The target is the UPF0102 protein EYP82_06260, from Aquificota.

Target sequence: MNKRKIGIQKENLAVNYLKNKGYKIIKQNFYTKYGEIDIIAKNKDTLVFIEVRSKSYNKFGTPEETINKTKQRKIINTAKIFLKNYNLDFEEIRFDVIAIFEENINHIENAFHLE

Starting binder sequence: GADEELDRVFETIKRHLKAEDPDLMNIALQLVREGQVYASGGASTELAKKRLKEIKELLEELNRKEGNAKELLEQWEEVYEEVEEVEKERKAAQ

The structures and effects described here come from a structural model, so they are plausible predictions that no experiment has checked.

We begin with two swaps in the binder: leucine in place of Glu5 and aspartate in place of Glu71. Glu5, in helix 1, hydrogen-bonds to the target's Asn87, while Glu71, in helix 4, forms a salt bridge with target Arg73 and rests against Leu114. The predicted effect is strongly negative, and the model finds no reliable way to dock the variant. Leucine cannot make that hydrogen bond, and aspartate may be too short for the bridge. The starting design remains our reference, the best design so far.

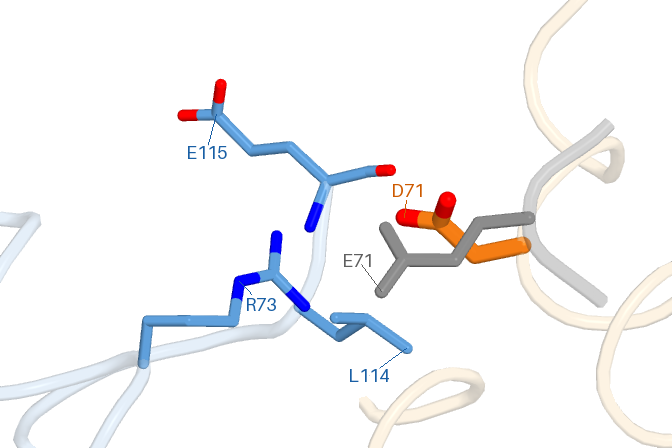
Aspartate in place of Glu71, overlaid on the reference pose near target Arg73, Leu114 and Glu115, with the old side chain gray, the new one orange and target residues blue. Each close-up shows one of several predicted models, with close polar atoms joined by dashes; the discussion ignores those that don't recur across predictions.

Now take isoleucine in place of Leu29 and lysine in place of Arg33, both in helix 2. Leu29 sits against the target's Ala79, Lys80, Leu83, Ile93 and Phe95. Arg33 lies on target Phe90 and hydrogen-bonds to the backbone of Leu88 and Phe90. This variant is expected to be a much weaker binder, with no dependable pose. Both swaps look conservative, but isoleucine branches closer to the backbone, and lysine lacks arginine's flat, branched head.

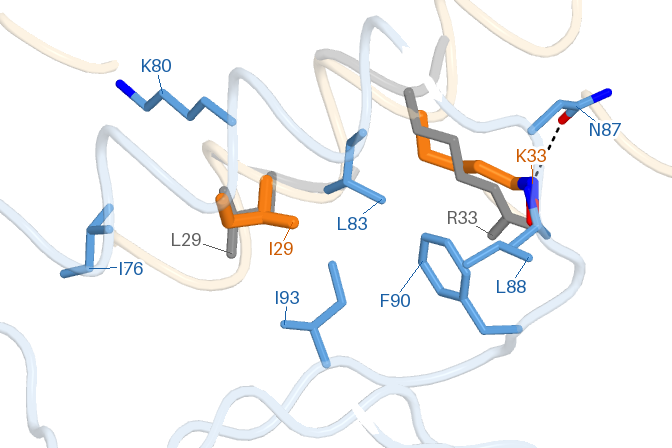
Isoleucine in place of Leu29 and lysine in place of Arg33, near target Leu83, Leu88, Phe90 and Ile93.

The next variant pairs lysine in place of Arg33 with tyrosine in place of Val32, which nestles against target Lys80, Leu83 and Lys84. The predicted effect is sharply negative, and the binder's placement is uncertain. A ring may overcrowd valine's space, although the lysine could also be responsible.

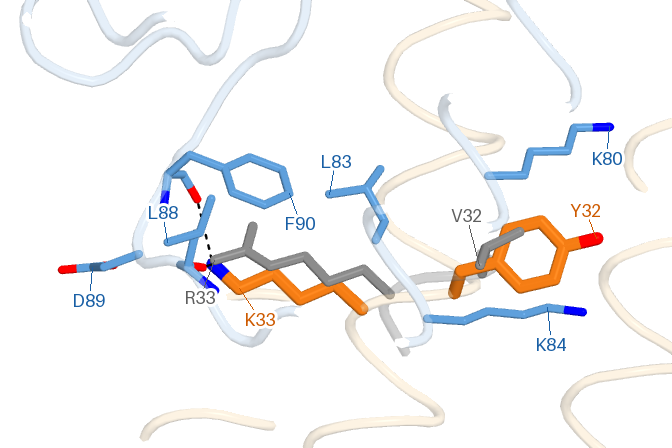
Tyrosine in place of Val32 and lysine in place of Arg33, near target Lys80, Leu83, Lys84 and Phe90.

Consider arginine in place of Gln36 and glutamate in place of Gln75. Gln36, in helix 2, leans on the target's Lys84, and Gln75, in helix 4, hydrogen-bonds to its Lys80. The predicted effect is positive, and this variant becomes the reference. Arg36 still leans on Lys84 and adds a hydrogen bond to its backbone. Glu75 makes a salt bridge with Lys80, while binder Glu5 loses its bond to Asn87. Matching the lysine's charge and reaching the backbone could each help, but we cannot divide the credit.

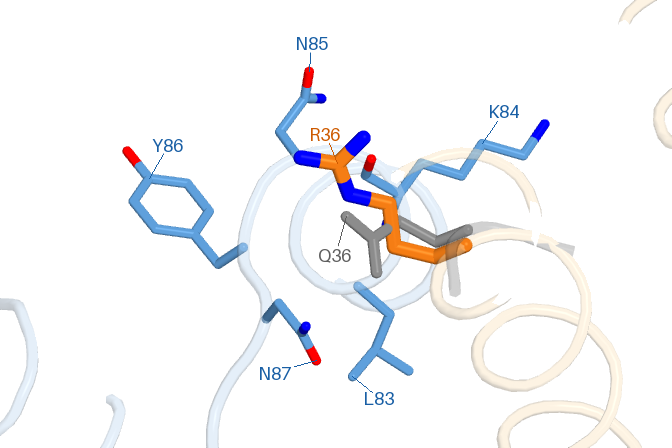
Arginine in place of Gln36, beside target Lys84, Tyr86 and Asn87.

On this background come serine in place of Arg15, tyrosine in place of Gln30 and leucine in place of Val37. Arg15, in helix 1, forms salt bridges with target Glu91 and Glu92. Gln30, in helix 2, hydrogen-bonds to the backbone of Glu91 and touches Ile93, while Val37 has no lasting target contact. A far weaker binder is expected, and no trustworthy complex emerges. Serine probably leaves the acidic pair without a charged partner, and tyrosine may not reproduce glutamine's bond.

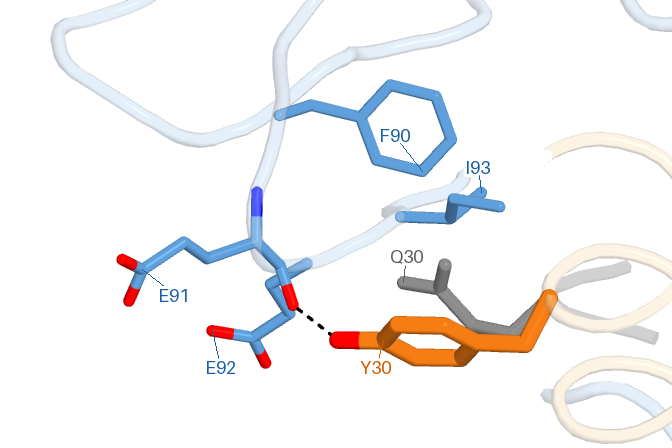
Tyrosine in place of Gln30, beside target Phe90, Glu91, Glu92 and Ile93.

What about isoleucine in place of Gln30 and glutamine in place of Arg33? Between them, the original residues hydrogen-bond to the target's backbone at Leu88, Phe90 and Glu91. The predicted effect is heavily negative, with the docking unresolved. Isoleucine's side chain cannot hydrogen-bond and glutamine is shorter than arginine, so the hold on this loop may loosen.

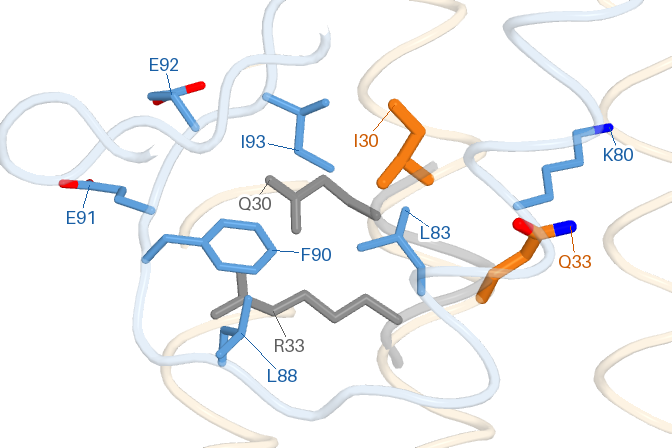
Isoleucine in place of Gln30 and glutamine in place of Arg33, overlaid on the reference pose near target Leu88, Phe90, Glu91 and Ile93.

Next we have tryptophan in place of Val32, which touches target Lys80 and Lys84, and isoleucine in place of Arg33, the partner of Leu88 and Phe90. The variant is expected to bind much more weakly and settles into no convincing pose. Tryptophan may be too bulky against the target's helix, and isoleucine gives up the backbone bonds.

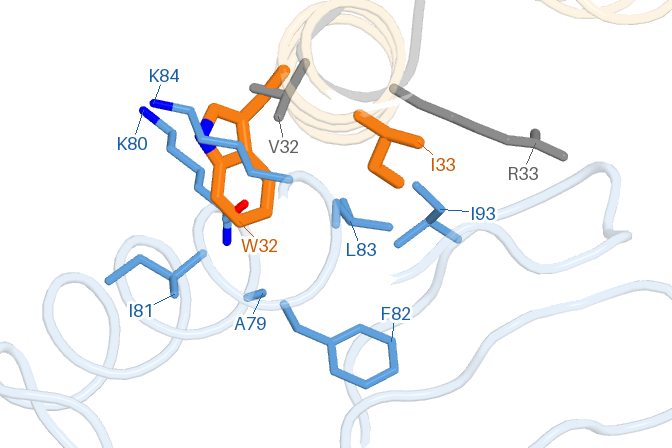
Tryptophan in place of Val32 and isoleucine in place of Arg33, overlaid on the reference pose near target Lys80, Leu83 and Lys84.

Another variant has tryptophan in place of Glu5, alanine in place of Met25 and glutamine in place of Asn26. Glu5 now only grazes target Asn87. In helix 2, Met25 lies among the target's Ile76, Phe95, Phe112, His113 and Leu114, and Asn26 hydrogen-bonds to its Glu92. The predicted effect is strongly negative, and the model cannot place the binder with confidence. Alanine would leave a largely hydrophobic pocket unfilled, a plausible cause, though it is not tested alone.

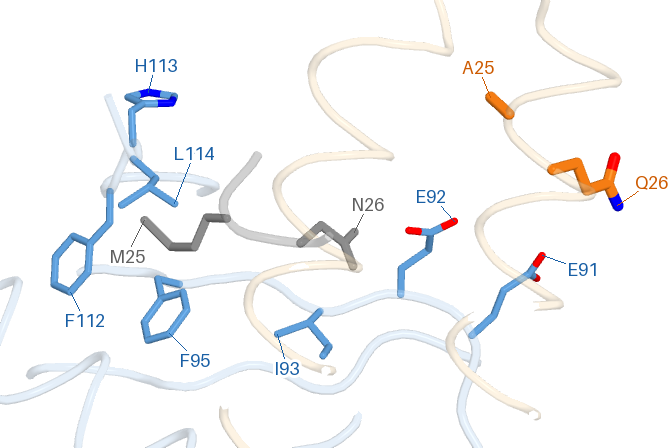
Alanine in place of Met25 and glutamine in place of Asn26, overlaid on the reference pose near target Glu92, Phe95, Phe112 and Leu114.

Now take serine in place of Ala19, tyrosine in place of Arg33 and lysine in place of Arg36. Ala19 sits in a loop with no regular target contact. Arg33 holds the target's Leu88 and Phe90, and Arg36 holds its Lys84. This variant is expected to be a much stronger binder, and it takes over as the reference.

Tyr33 packs against target Leu83, Leu88 and Phe90 and keeps a hydrogen bond to the Leu88 backbone. Lys36 stays against Lys84 and hydrogen-bonds to Asn87 and the backbone of Tyr86. Ser19 still has no steady partner, but binder Arg8 gains a bond to the Phe90 backbone, and binder Leu72 meets Leu114. Tyrosine plausibly suits this spot because it offers a ring to the hydrophobic side chains and a hydroxyl to the backbone. The gain, however, belongs to the swaps as a set.

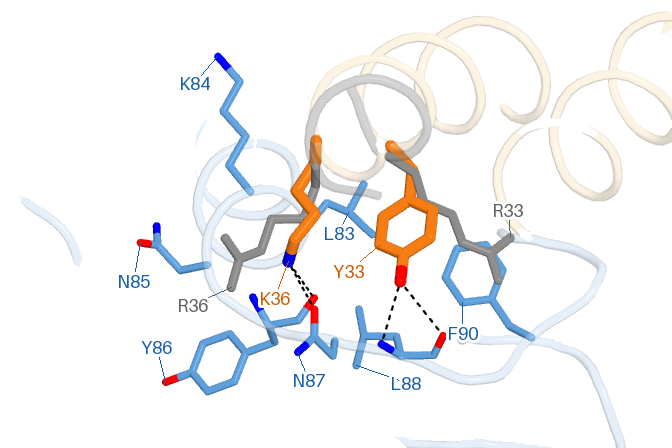
Tyrosine in place of Arg33 and lysine in place of Arg36, among target Leu83, Lys84, Tyr86, Asn87, Leu88 and Phe90.

From here we try valine in place of Ala28, phenylalanine in place of Leu29 and phenylalanine in place of Tyr33, all in helix 2. Ala28 brushes target Leu114, Leu29 contacts Leu83, Ile93 and Phe95, and Tyr33 makes the contacts just described. The predicted effect is markedly negative, with no credible pose. The larger residues at 28 and 29 may crowd the interface, and position 33 loses its hydroxyl.

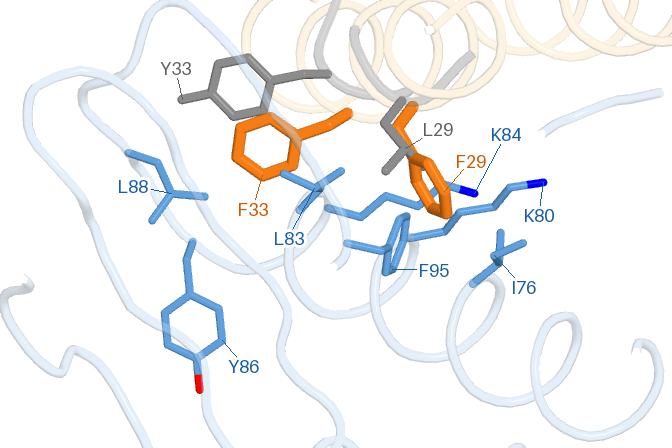
Phenylalanine in place of both Leu29 and Tyr33, overlaid on the reference pose near target Leu83, Leu88 and Phe95.

Then comes arginine in place of Lys36, with glutamine in place of Glu54. Lys36 engages target Lys84, Tyr86 and Asn87, while Glu54, in helix 3, has no steady partner on the target. The result is expected to be a far weaker binder. Arg36 touches the same residues without lysine's hydrogen bonds. Tyr33 gains a bond to Asn87 but loses its packing against Leu83 and Leu88, and Gln30 slips off Ile93. Binder Asn26 now packs against target Glu92, and binder Asp23 comes close to that like charge. The disturbed packing and the repulsion may both contribute.

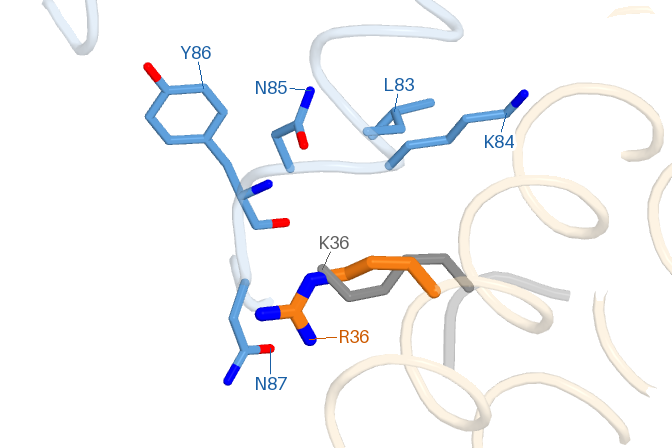
Arginine in place of Lys36, beside target Lys84, Tyr86 and Asn87.

We turn to isoleucine in place of Thr12 and serine in place of Asn26. Thr12, in helix 1, skims target Glu91 and Glu92. Asn26 hydrogen-bonds to Glu92 and the backbone of Ile93, and also packs against Ile93. The predicted effect is strongly negative, leaving the binding position in doubt. Serine may be too short to span those partners.

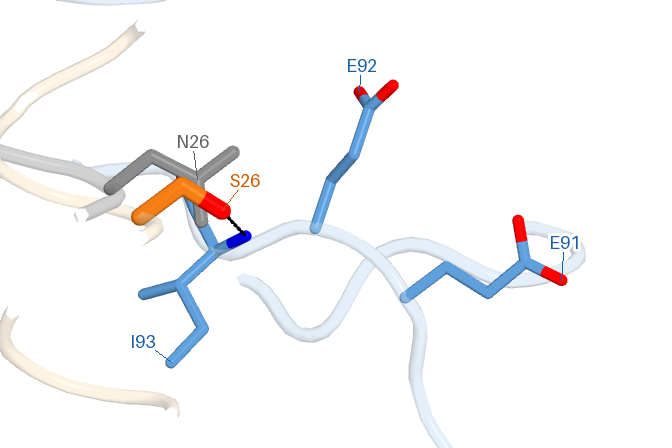
Serine in place of Asn26, beside target Glu91, Glu92 and Ile93.

Arginine in place of Lys36 appears again, now with aspartate in place of Glu77, a helix 4 residue without a stable target contact. A much weaker binder is expected. Arg36 touches target Lys84, Tyr86 and Asn87 and keeps the Tyr86 backbone bond, but the bond to Asn87 passes to Tyr33. Tyr33 loses its packing on Leu88, and Leu72 leaves Leu114. Since Asp77 also stays clear of the target, suspicion falls on the arginine.

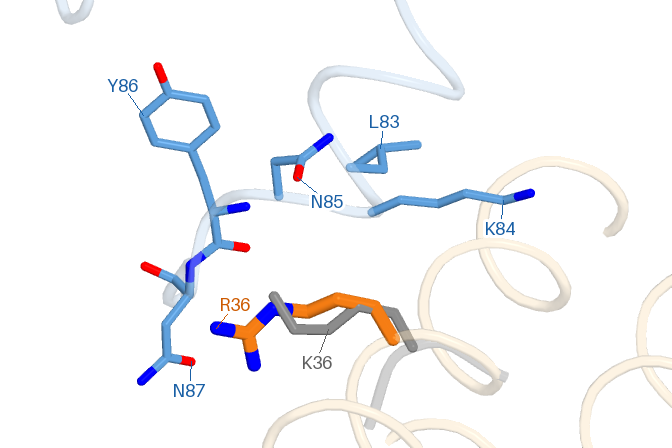
Arginine in place of Lys36, with target Leu83 through Asn87.

Now consider serine in place of Ala28, aspartate in place of Glu71 and phenylalanine in place of Glu82. Ala28 grazes target Leu114, Glu71 rests on it, and Glu82, in helix 4, lightly touches target Lys84. The predicted effect is severely negative, and no reliable complex forms. The shorter aspartate may lose Leu114, though such modest contacts do not readily explain so large a drop.

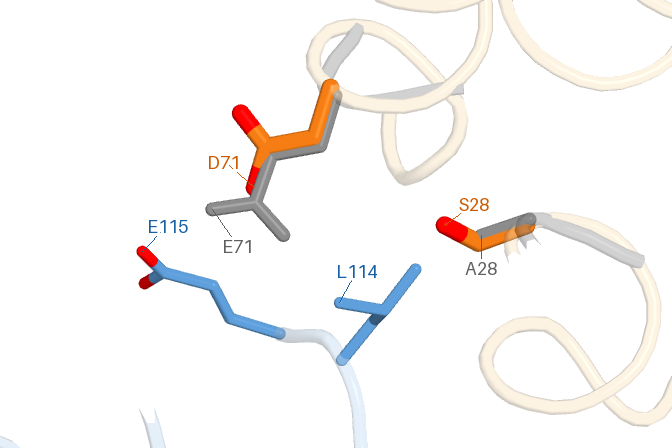
Serine in place of Ala28 and aspartate in place of Glu71, overlaid on the reference pose near target Leu114 and Glu115.

The following variant has lysine in place of Arg15, proline in place of Ala28 and tyrosine in place of Glu71. Arg15 forms a salt bridge with target Glu92, and the other two border Leu114. It is expected to bind far more weakly, and its docking is uncertain. Lysine keeps the charge, but proline lacks the backbone hydrogen a helix needs and may distort helix 2.

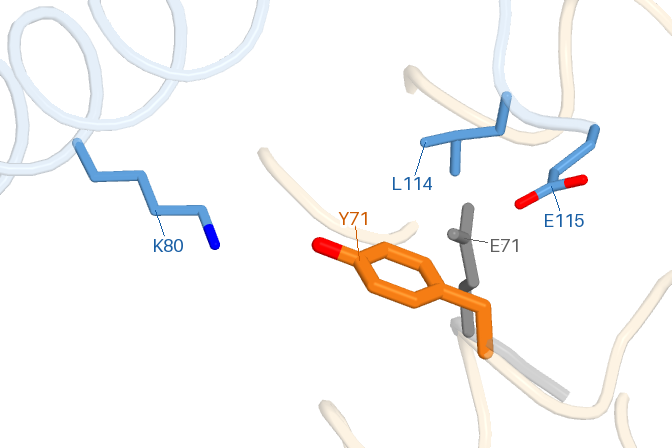
Tyrosine in place of Glu71, overlaid on the reference pose near target Lys80, Leu114 and Glu115.

Suppose we combine isoleucine in place of Thr12, at the fringe of target Glu91 and Glu92, with arginine in place of Lys36, the partner of Lys84, Tyr86 and Asn87. The predicted effect is strongly negative. Ile12 packs against Glu91, and Arg36 extends its contacts to Leu83 and bonds to Asn87, though not to the Tyr86 backbone. Tyr33 again bonds to Asn87 and loses its packing on Leu83 and Leu88, and Leu72 loses Leu114. Arg36 was part of an improvement alongside Arg33, so the recurring trouble may be its fit beside the tyrosine.

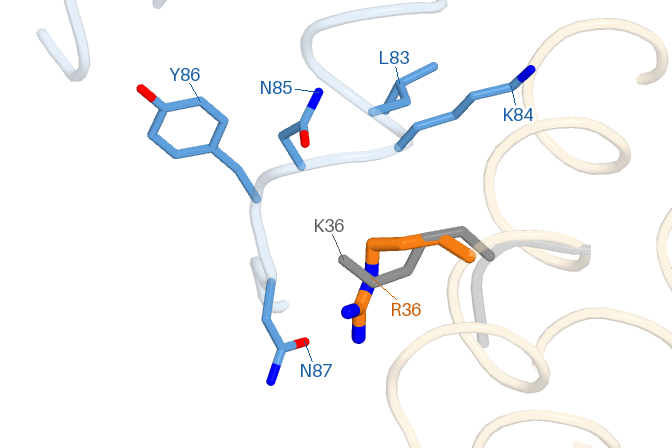
Arginine in place of Lys36, near target Leu83, Lys84, Tyr86 and Asn87.

Next are serine in place of Arg8, lysine in place of Asp23 and lysine in place of Glu75. Arg8, in helix 1, bonds to the target's Phe90 backbone, the loop residue Asp23 brushes target Asn110, and Glu75 pairs with target Lys80. This is expected to be a much weaker binder, without a well-defined pose. Serine probably cannot reach the backbone, and Lys75 would face a like charge.

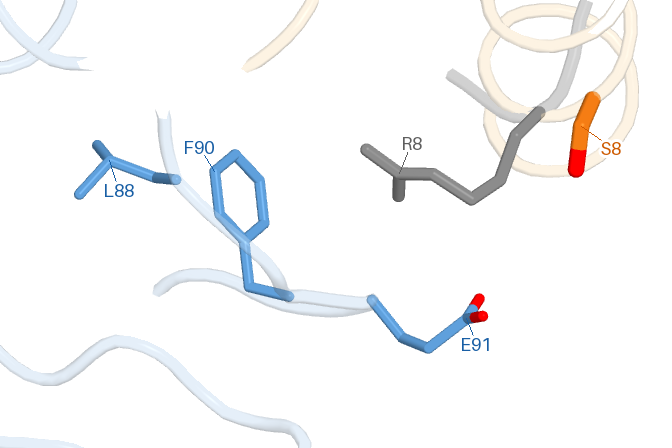
Serine in place of Arg8, overlaid on the reference pose near target Leu88, Phe90 and Glu91.

We also have asparagine in place of Glu11, leucine in place of Gln30 and glutamine in place of Lys36. Glu11, in helix 1, has no persistent target contact. Gln30 touches target Ile93 and bonds to the Glu91 backbone, while Lys36 bonds to Tyr86 and Asn87. The predicted effect is negative by a wide margin. Leu30 packs against Phe90 and Ile93, and Gln36 only rests on Lys84, so both positions lose their hydrogen bonds. Binder Thr12 gains a bond to Glu91, but the packing of Tyr33 on Leu88 and of Leu72 on Leu114 disappears. The new contacts apparently do not repay these losses.

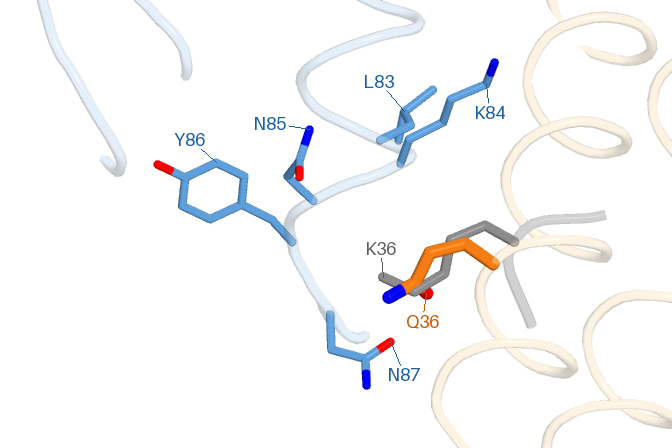
Glutamine in place of Lys36, beside target Lys84, Tyr86 and Asn87.

Now take isoleucine in place of Leu29, which contacts target Leu83, Ile93 and Phe95, and tyrosine in place of Gln30, the partner of Glu91 and Ile93. A far weaker binder is expected, and the model finds no secure placement. Both swaps have appeared in other poorly docked variants, suggesting that shape matters here, though neither is tested alone.

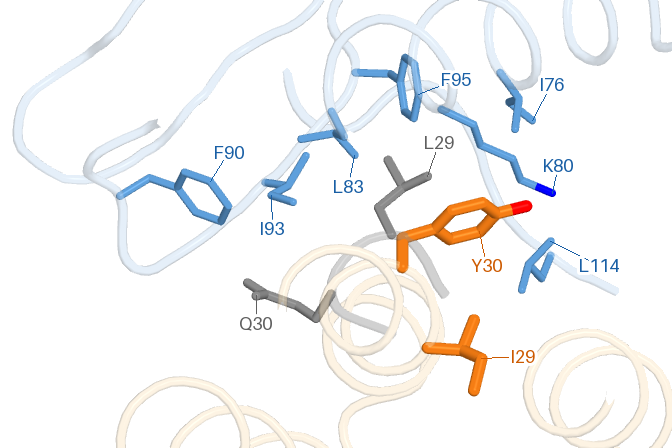
Isoleucine in place of Leu29 and tyrosine in place of Gln30, overlaid on the reference pose near target Leu83, Phe90, Ile93 and Phe95.

The best design overall is therefore the reference with Ser19, Tyr33, Lys36 and Glu75. It is expected to be a much stronger binder than the starting design, and its interface is modelled with confidence.

Final binder sequence: GADEELDRVFETIKRHLKSEDPDLMNIALQLVYEGKVYASGGASTELAKKRLKEIKELLEELNRKEGNAKELLEEWEEVYEEVEEVEKERKAAQ

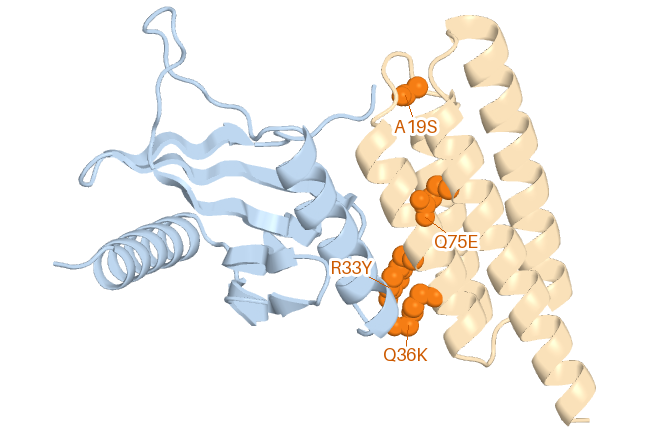
The whole final complex, with the target pale blue, the binder pale orange and side chains that differ from the start as orange spheres.

So what does this target want? The predictions favor a binder whose helix 2 carries the interface. Met25 and Leu29 cover the hydrophobic surface around target Phe95, a compact Val32 fits against Lys80 and Lys84, and the amides of Asn26 and Gln30 bond to the stretch from Glu91 to Ile93. Position 33 does best with tyrosine, a ring that can also hydrogen-bond, accompanied by lysine at 36 reaching target Tyr86 and Asn87. Around this core, the binder's Arg15 and His16 meet target Glu92, Arg8 reaches the Phe90 backbone, Glu75 complements Lys80, and Leu24, Glu71 and Leu72 surround Leu114.

The predictions disfavor shrinking Met25 or Asn26, reshaping Leu29, putting a ring at 32, removing the amide at 30, reversing the charge at 75, and placing arginine or glutamine at 36 beside Tyr33. Every swap came with others, so these preferences are inferences, best supported where a pattern recurs, as it does at position 36.